# A minibinder against VacJ: strand pairing and helix packing

The starting design is a 72-residue minibinder that meets its target, VacJ from Oceanospirillales, with a short strand and two helices.

Target sequence: MKLLNRSAVSLKPTALFVEWANRVNPDEAMALEAFRAEGSIYLFDEVEQEEDFEQWLSLQAVQLFENELAAWEEDEGLWPSVRDYSLFVQWFDVEPQLVCFDVSDQPLMRADLEAL

Starting design: SVEIGGVPPKNIEQDIENTEIFLKWARKMLPIYEKMAKKKATVGRRKAVGQTKRAIRILDAILAALKEEAAQ

The predicted pose of the binder on its target:
Amino acid sequence: MKLLNRSAVSLKPTALFVEWANRVNPDEAMALEAFRAEGSIYLFDEVEQEEDFEQWLSLQAVQLFENELAAWEEDEGLWPSVRDYSLFVQWFDVEPQLVCFDVSDQPLMRADLEAL
Amino acid sequence: SVEIGGVPPKNIEQDIENTEIFLKWARKMLPIYEKMAKKKATVGRRKAVGQTKRAIRILDAILAALKEEAAQ
């Protein structure tokens, strides 16, 4: 078992995200509870103070928002046109976890997904 | 680029090789996630399928560009 020098944050969609998600993919519609039961984990560098987490989140919000939108709908033309921090905090409940462990024996691979 | 075990590729040939290793993993996982999503439709399974497809598409484009650059 290995301790990572990272904290994690989980995003739990609110009704606003779910209403959008079900509107753009009505054939795959799911209940709010289903969206909130499972989500992505985002690793970040540990913070020394709680206000440092808020600052980090405000700087990352657009990227996190867009990754969540892309996970559900890859067509950016169907995304909300505004994707700032103010909308982000309305669309997601943010759940940090301070300590992360890696129990895999395999080397971690990290792929950069920035477009060419 | 793809880093393995915290080690970034040293050159373009290593970057190609690392990218192919990651794509092999992703192509193995995609049908597994698709089967899971068919068996039980959950948000996490749908997102795993979508994100794996997206990663394959992006990394295929990156791999093609790397191979073209390496051939110059």

The binder's N-terminal segment pairs, backbone to backbone, with the target stretch from L108 to D112. Beside it, F22 and W25 of the binder's first helix cover target M109. The second helix sets V43 against target M30, A34, F35 and W72, presents R46, K47 and R57 to target glutamates, and ends with nonpolar side chains around target L113 and L116. All structures and binding changes described here are computed, not measured.

Each trial modifies the parent sequence, the best design up to that point. Substitutions always name binder residues.

## The second helix and the paired strand

Following Q51S, the complex shows unchanged predicted binding. Q51 hydrogen-bonds to target N67 and packs on target A71, whereas the shorter serine only grazes A71. Binder A55 meanwhile settles against target L113. The bonds to N67 appear dispensable, but the parent sequence is kept.

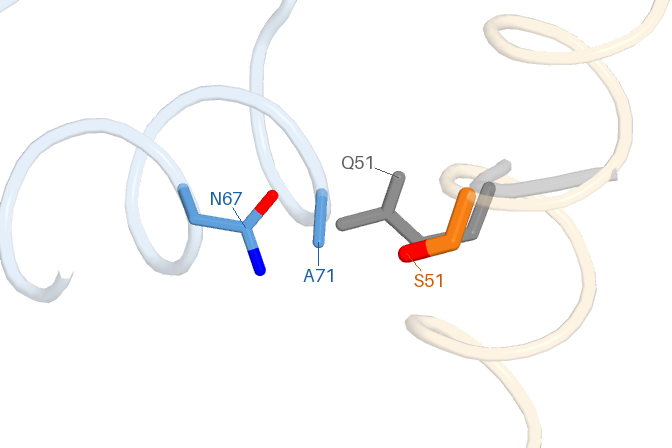
Binder Q51S beside target N67 and A71, with the old side chain gray, the new one orange and target residues blue. Here and below, any dashes link polar atoms that lie close in one sampled model; the description keeps to bonds found in a majority of the models.

The computed effect of E3W and L59F together is null, and neither is retained. Tryptophan trades the salt bridge with target R110 for packing against it, while preserving the backbone hydrogen bond. F59 still rests on target A111 but exchanges L113 for D112. The strand seems able to accept another side chain while its backbone stays paired.

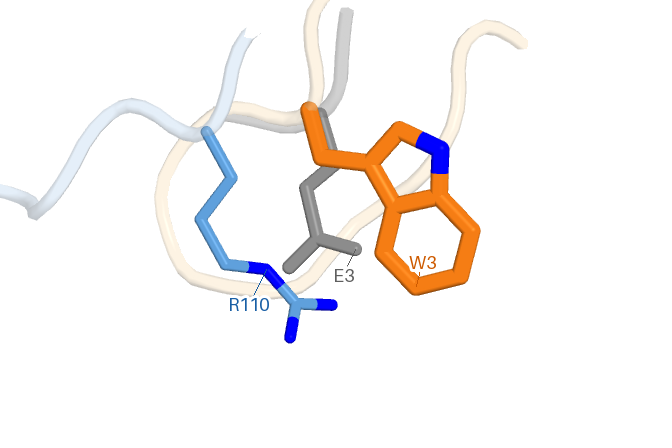
Binder E3W beside target R110.

With A55L, the binder is predicted to rank below the parent sequence. Alanine lightly touches target L113, and leucine adds only a glancing contact with target A111. The pose shifts: binder S1 and E3 lose their backbone bonds to target D112 and R110, and binder V2 pairs with target L108 instead. Extra bulk here plausibly pushes the strand out of register.

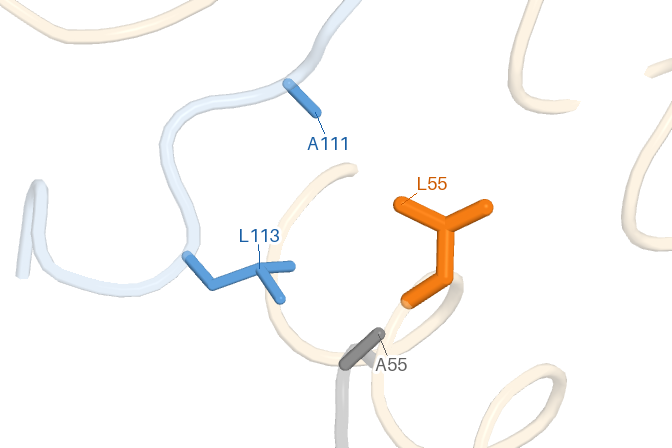
Binder A55L beside target A111 and L113.

## The glycines and the nonpolar contacts

Following G5D and F22M, the model predicts impaired binding. D5 keeps the backbone bond to target L108, adds another hydrogen bond there and packs on target P107. M22 reaches target M109 and A111, as phenylalanine does. However, binder I4 leaves P107 and binder W25 leaves M109. This rearrangement may outweigh the gains, though neither substitution can be singled out.

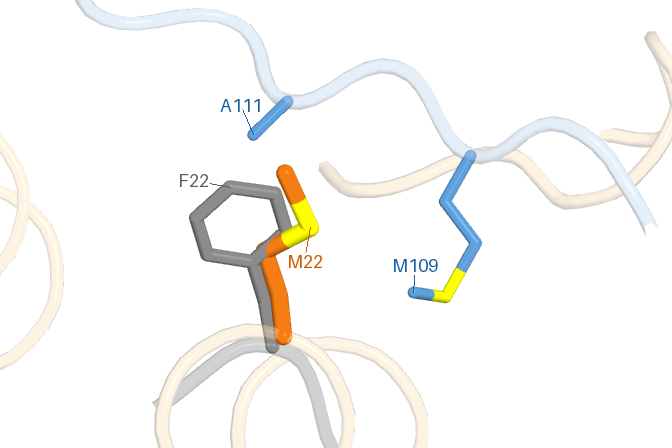
Binder F22M beside target M109 and A111.

The predicted effect of G5I, G6I and G44H is strongly unfavorable, and no reliable pose emerges. In the parent sequence, G5 and G6 lie by target L108, and the backbone of G44 hydrogen-bonds to target E38. Glycine permits close approach and unusual backbone angles, either of which large side chains could prevent.

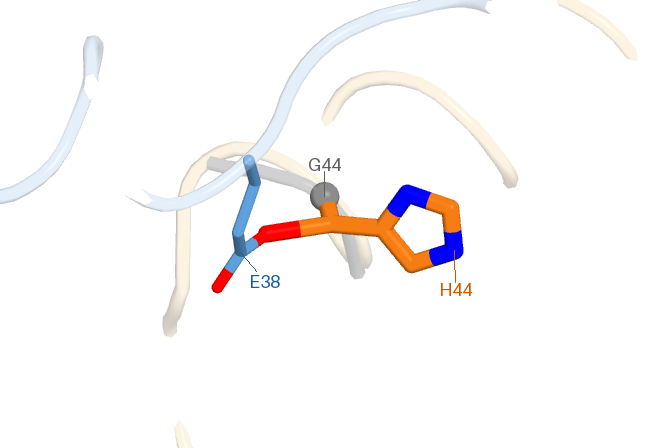
Binder G44H with target E38.

With R45L and L59A, predicted binding ranks alongside that of the parent sequence, which stays. R45 only brushes target E38, and leucine makes no lasting contact. A59 gives up the packing on target A111 and L113, while binder S1 gains hydrogen bonds to target D112. Either L59 contributes little or the new contacts compensate.

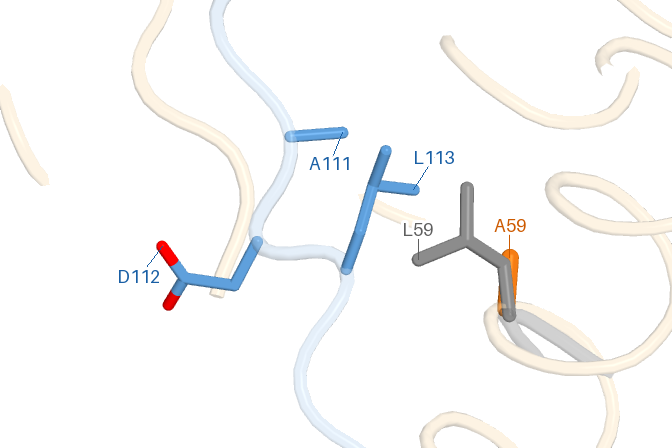
Binder L59A beside target A111, D112 and L113.

## The helix surfaces and the target's C-terminal stretch

Following D15N, E20K and I62Q, the complex shows improved predicted binding, and all three pass into the parent sequence. Positions 15 and 20 have no steady target contact before or after. Position 62 exchanges packing on target L116 for a hydrogen bond to the backbone of target D112, a natural partner for a glutamine amide. That bond may help, but so may the binder's more positive charge against an acidic target.

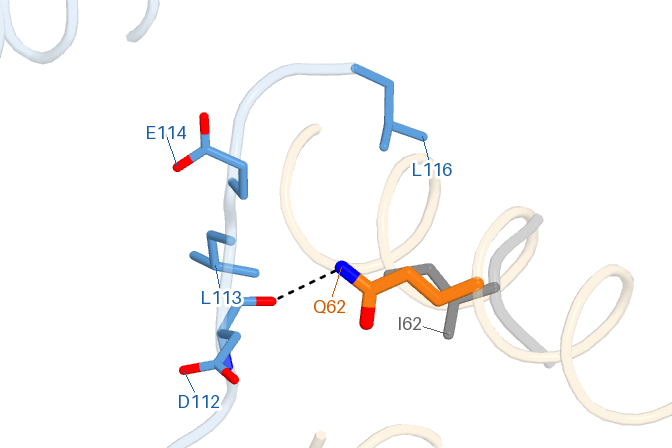
Binder I62Q among target D112, L113, E114 and L116.

The computed effect of E3D with A55L is unfavorable. Aspartate preserves both the backbone bond and the salt bridge to target R110, and L55 again only skims target A111 and L113. Elsewhere, binder W25 loses target M109, while binder R46 and K47 lose hydrogen bonds to target A71 and S40. Leucine is the likelier cause, since it also fares worse alone.

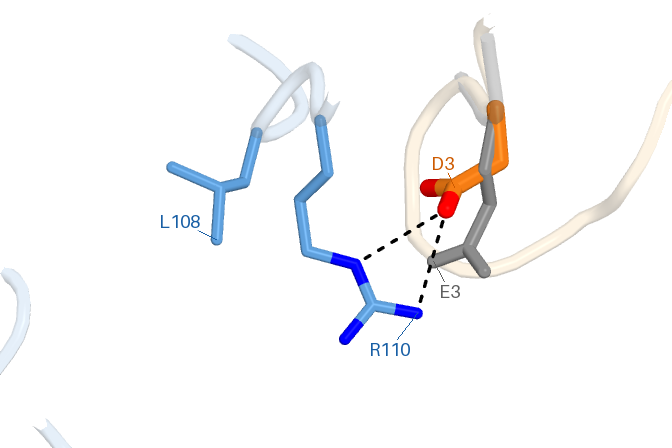
Binder E3D beside target L108 and R110.

With W25Y and R54I, the design ranks below the parent sequence in predicted binding. Tyrosine still packs on target M109, and isoleucine on target A70. The losses lie farther away, including binder V43 against target M30 and the bond from binder G44 to target E38. The local contacts do not reveal which substitution is responsible.

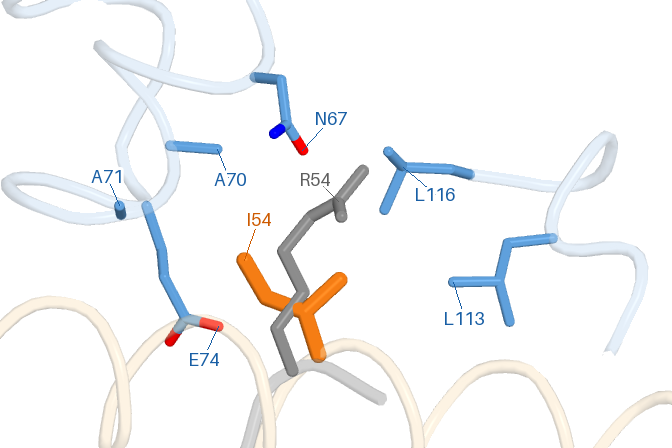
Binder R54I among target N67, A70, A71, E74, L113 and L116.

## Around target A71 and the strand

Following G50A, modelled binding improves, and alanine joins the parent sequence. Both residues make only light contact with target A71, so contacts alone do not explain the gain. Alanine favors a helix much more than glycine does, and may steady this one while adding little bulk.

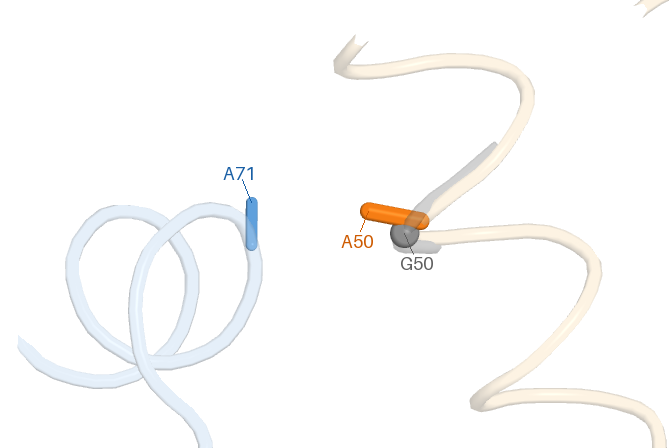
Binder G50A beside target A71.

The predicted effect of F22N, A50V and L59I is strongly unfavorable. V50 packs more fully on target A71, and I59 retains target A111 and L113. N22, however, scarcely reaches target M109 and A111, which phenylalanine covers. A small polar amide suits that nonpolar patch poorly, although valine and isoleucine, both branched near the backbone, could also strain the second helix.

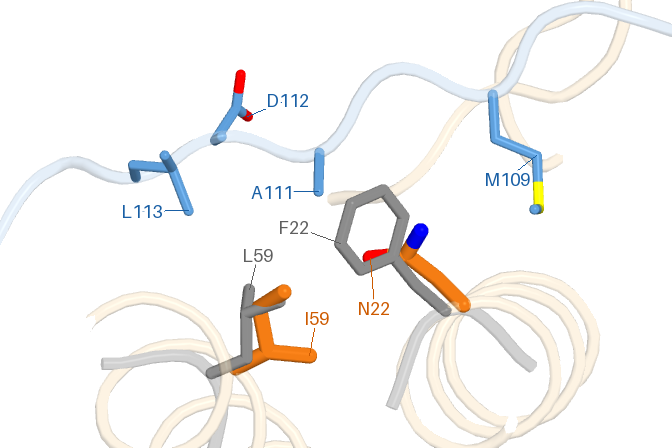
Binder L59I and F22N with target M109, A111, D112 and L113.

With E3P and A61P, predicted binding ranks far below that of the parent sequence. P3 loses the backbone bond and salt bridge to target R110, and binder S1, V2 and I4 lose contacts along the same target strand. P61 gives up a faint touch on target L116. Proline lacks a backbone NH, so it probably disrupts strand pairing at position 3 and may also distort the helix at 61.

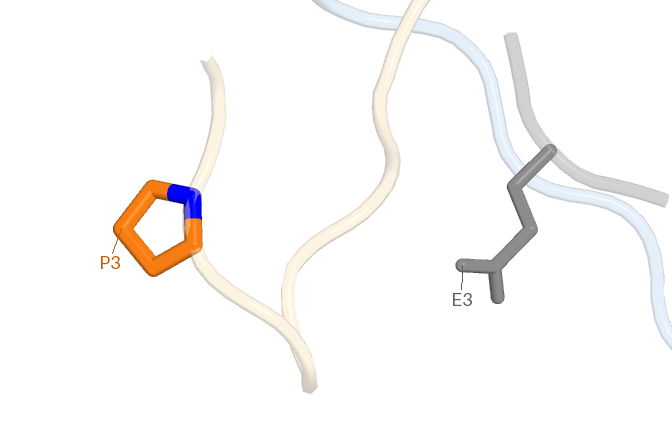
Binder E3P, with the old binder laid onto the new pose and no target residue near enough to be drawn.

## Charged and polar side chains

Following E3Y and R46F, the complex shows greatly impaired predicted binding. Y3 loses its salt bridge but keeps the backbone bond and packs on target R110, much as tryptophan does in an earlier, neutral trial. Suspicion therefore falls on F46. It packs on target E28 and W72 but cannot reproduce arginine's salt bridge to E28 or its hydrogen bond to the W72 backbone.

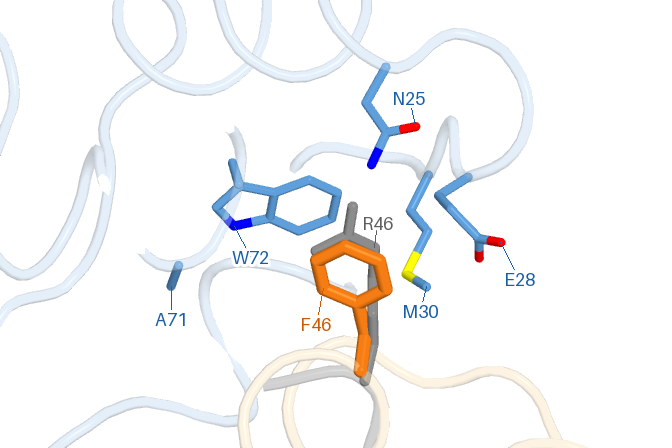
Binder R46F among target N25, E28, M30, A71 and W72.

The computed effect of R54S is unfavorable. In this parent sequence, arginine hydrogen-bonds to target N67, whereas serine holds no steady contact. Binder G44 and Q51 also lose bonds to target E38 and the N67 backbone, and a new salt bridge from binder R45 to E38 does not make up the difference. Since isoleucine also appears in a lower-ranked design, this position may need arginine's reach and polar tip.

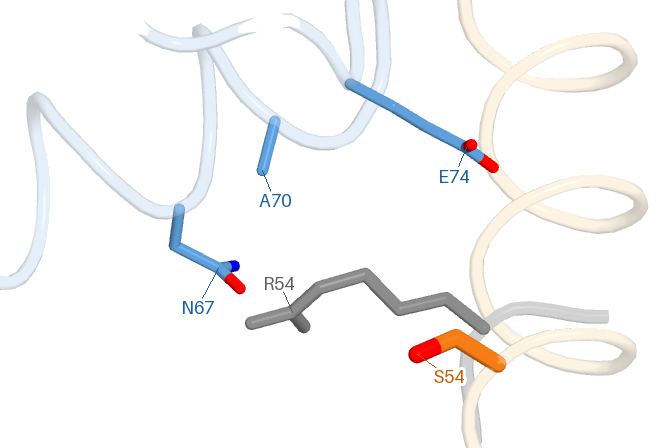
Binder R54S beside target N67, A70 and E74.

With P31G and K39E, the binder is expected to rank above the parent sequence, and both are adopted. Neither position in the first helix makes steady target contact, before or after. Binder Q51 gains a hydrogen bond to target S40 and releases the backbone of target N67. The benefit is presumably indirect, perhaps through helix geometry, and the contacts leave it largely unexplained.

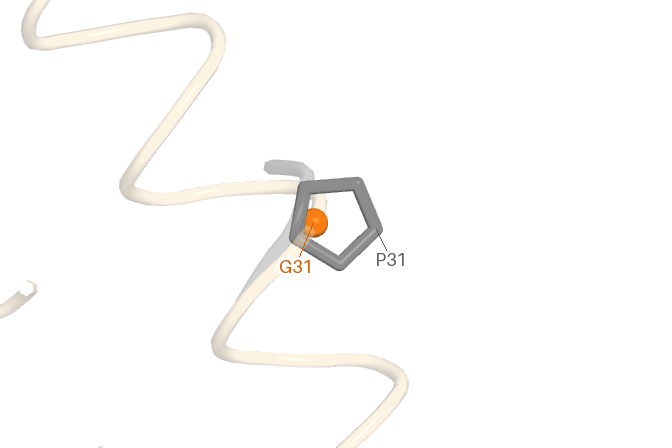
Binder P31G, with no target residue near enough to be drawn.

Following E3K, A50K and R57Y, predicted binding is impaired. K3 keeps the backbone bond but places a positive charge beside target R110. K50 extends its packing from target A71 to W72, while Y57 forfeits the salt bridge with target E74. Repulsion and the lost charge pair could both contribute.

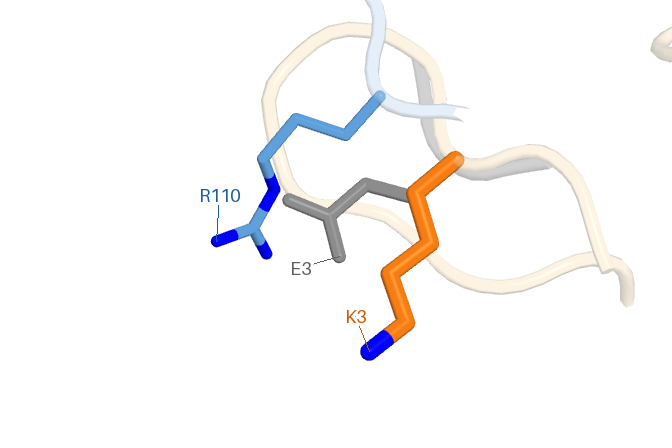
Binder E3K beside target R110.

## What the VacJ surface favors

The best design carries D15N, E20K, P31G, K39E, G50A and I62Q. Its modelled interface is confident, and its predicted binding is far better than that of the starting design.

Final design: SVEIGGVPPKNIEQNIENTKIFLKWARKMLGIYEKMAKEKATVGRRKAVAQTKRAIRILDAQLAALKEEAAQ

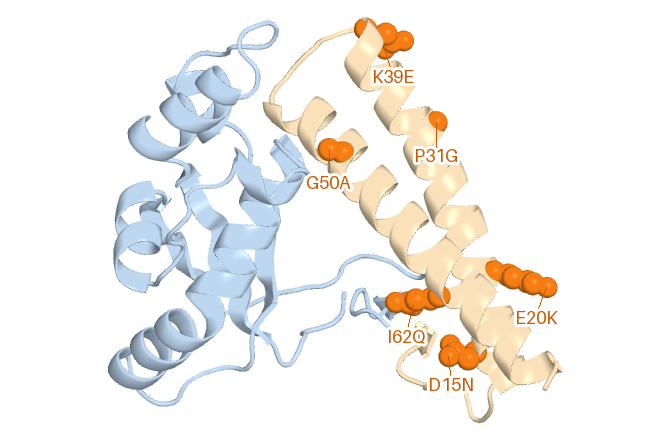
The final complex, with the target pale blue, the binder pale orange and side chains that differ from the start as orange spheres.

The predictions favor a binder strand paired in register with target L108 to D112. Position 3 works with glutamate and appears to tolerate tryptophan, while designs with proline or lysine there fare worse. The best design keeps aromatic binder residues F22 and W25 over target M109, V43 in the nonpolar patch by target W72, and glycines at 5, 6 and 44.

Along the binder's second helix, the predictions favor alanine at 50 and 55, arginine at 54, and positive side chains at 46, 47 and 57 facing target E28, E68 and E74. Glutamine at 62 suits the target backbone near D112, while positions 51 and 59 appear more forgiving. The clearest changes to avoid are leucine at 55 and serine at 54, each unfavorable alone. Combined substitutions also argue against a polar residue at 22, an uncharged ring at 46, proline at 61 and bulk in place of the interface glycines.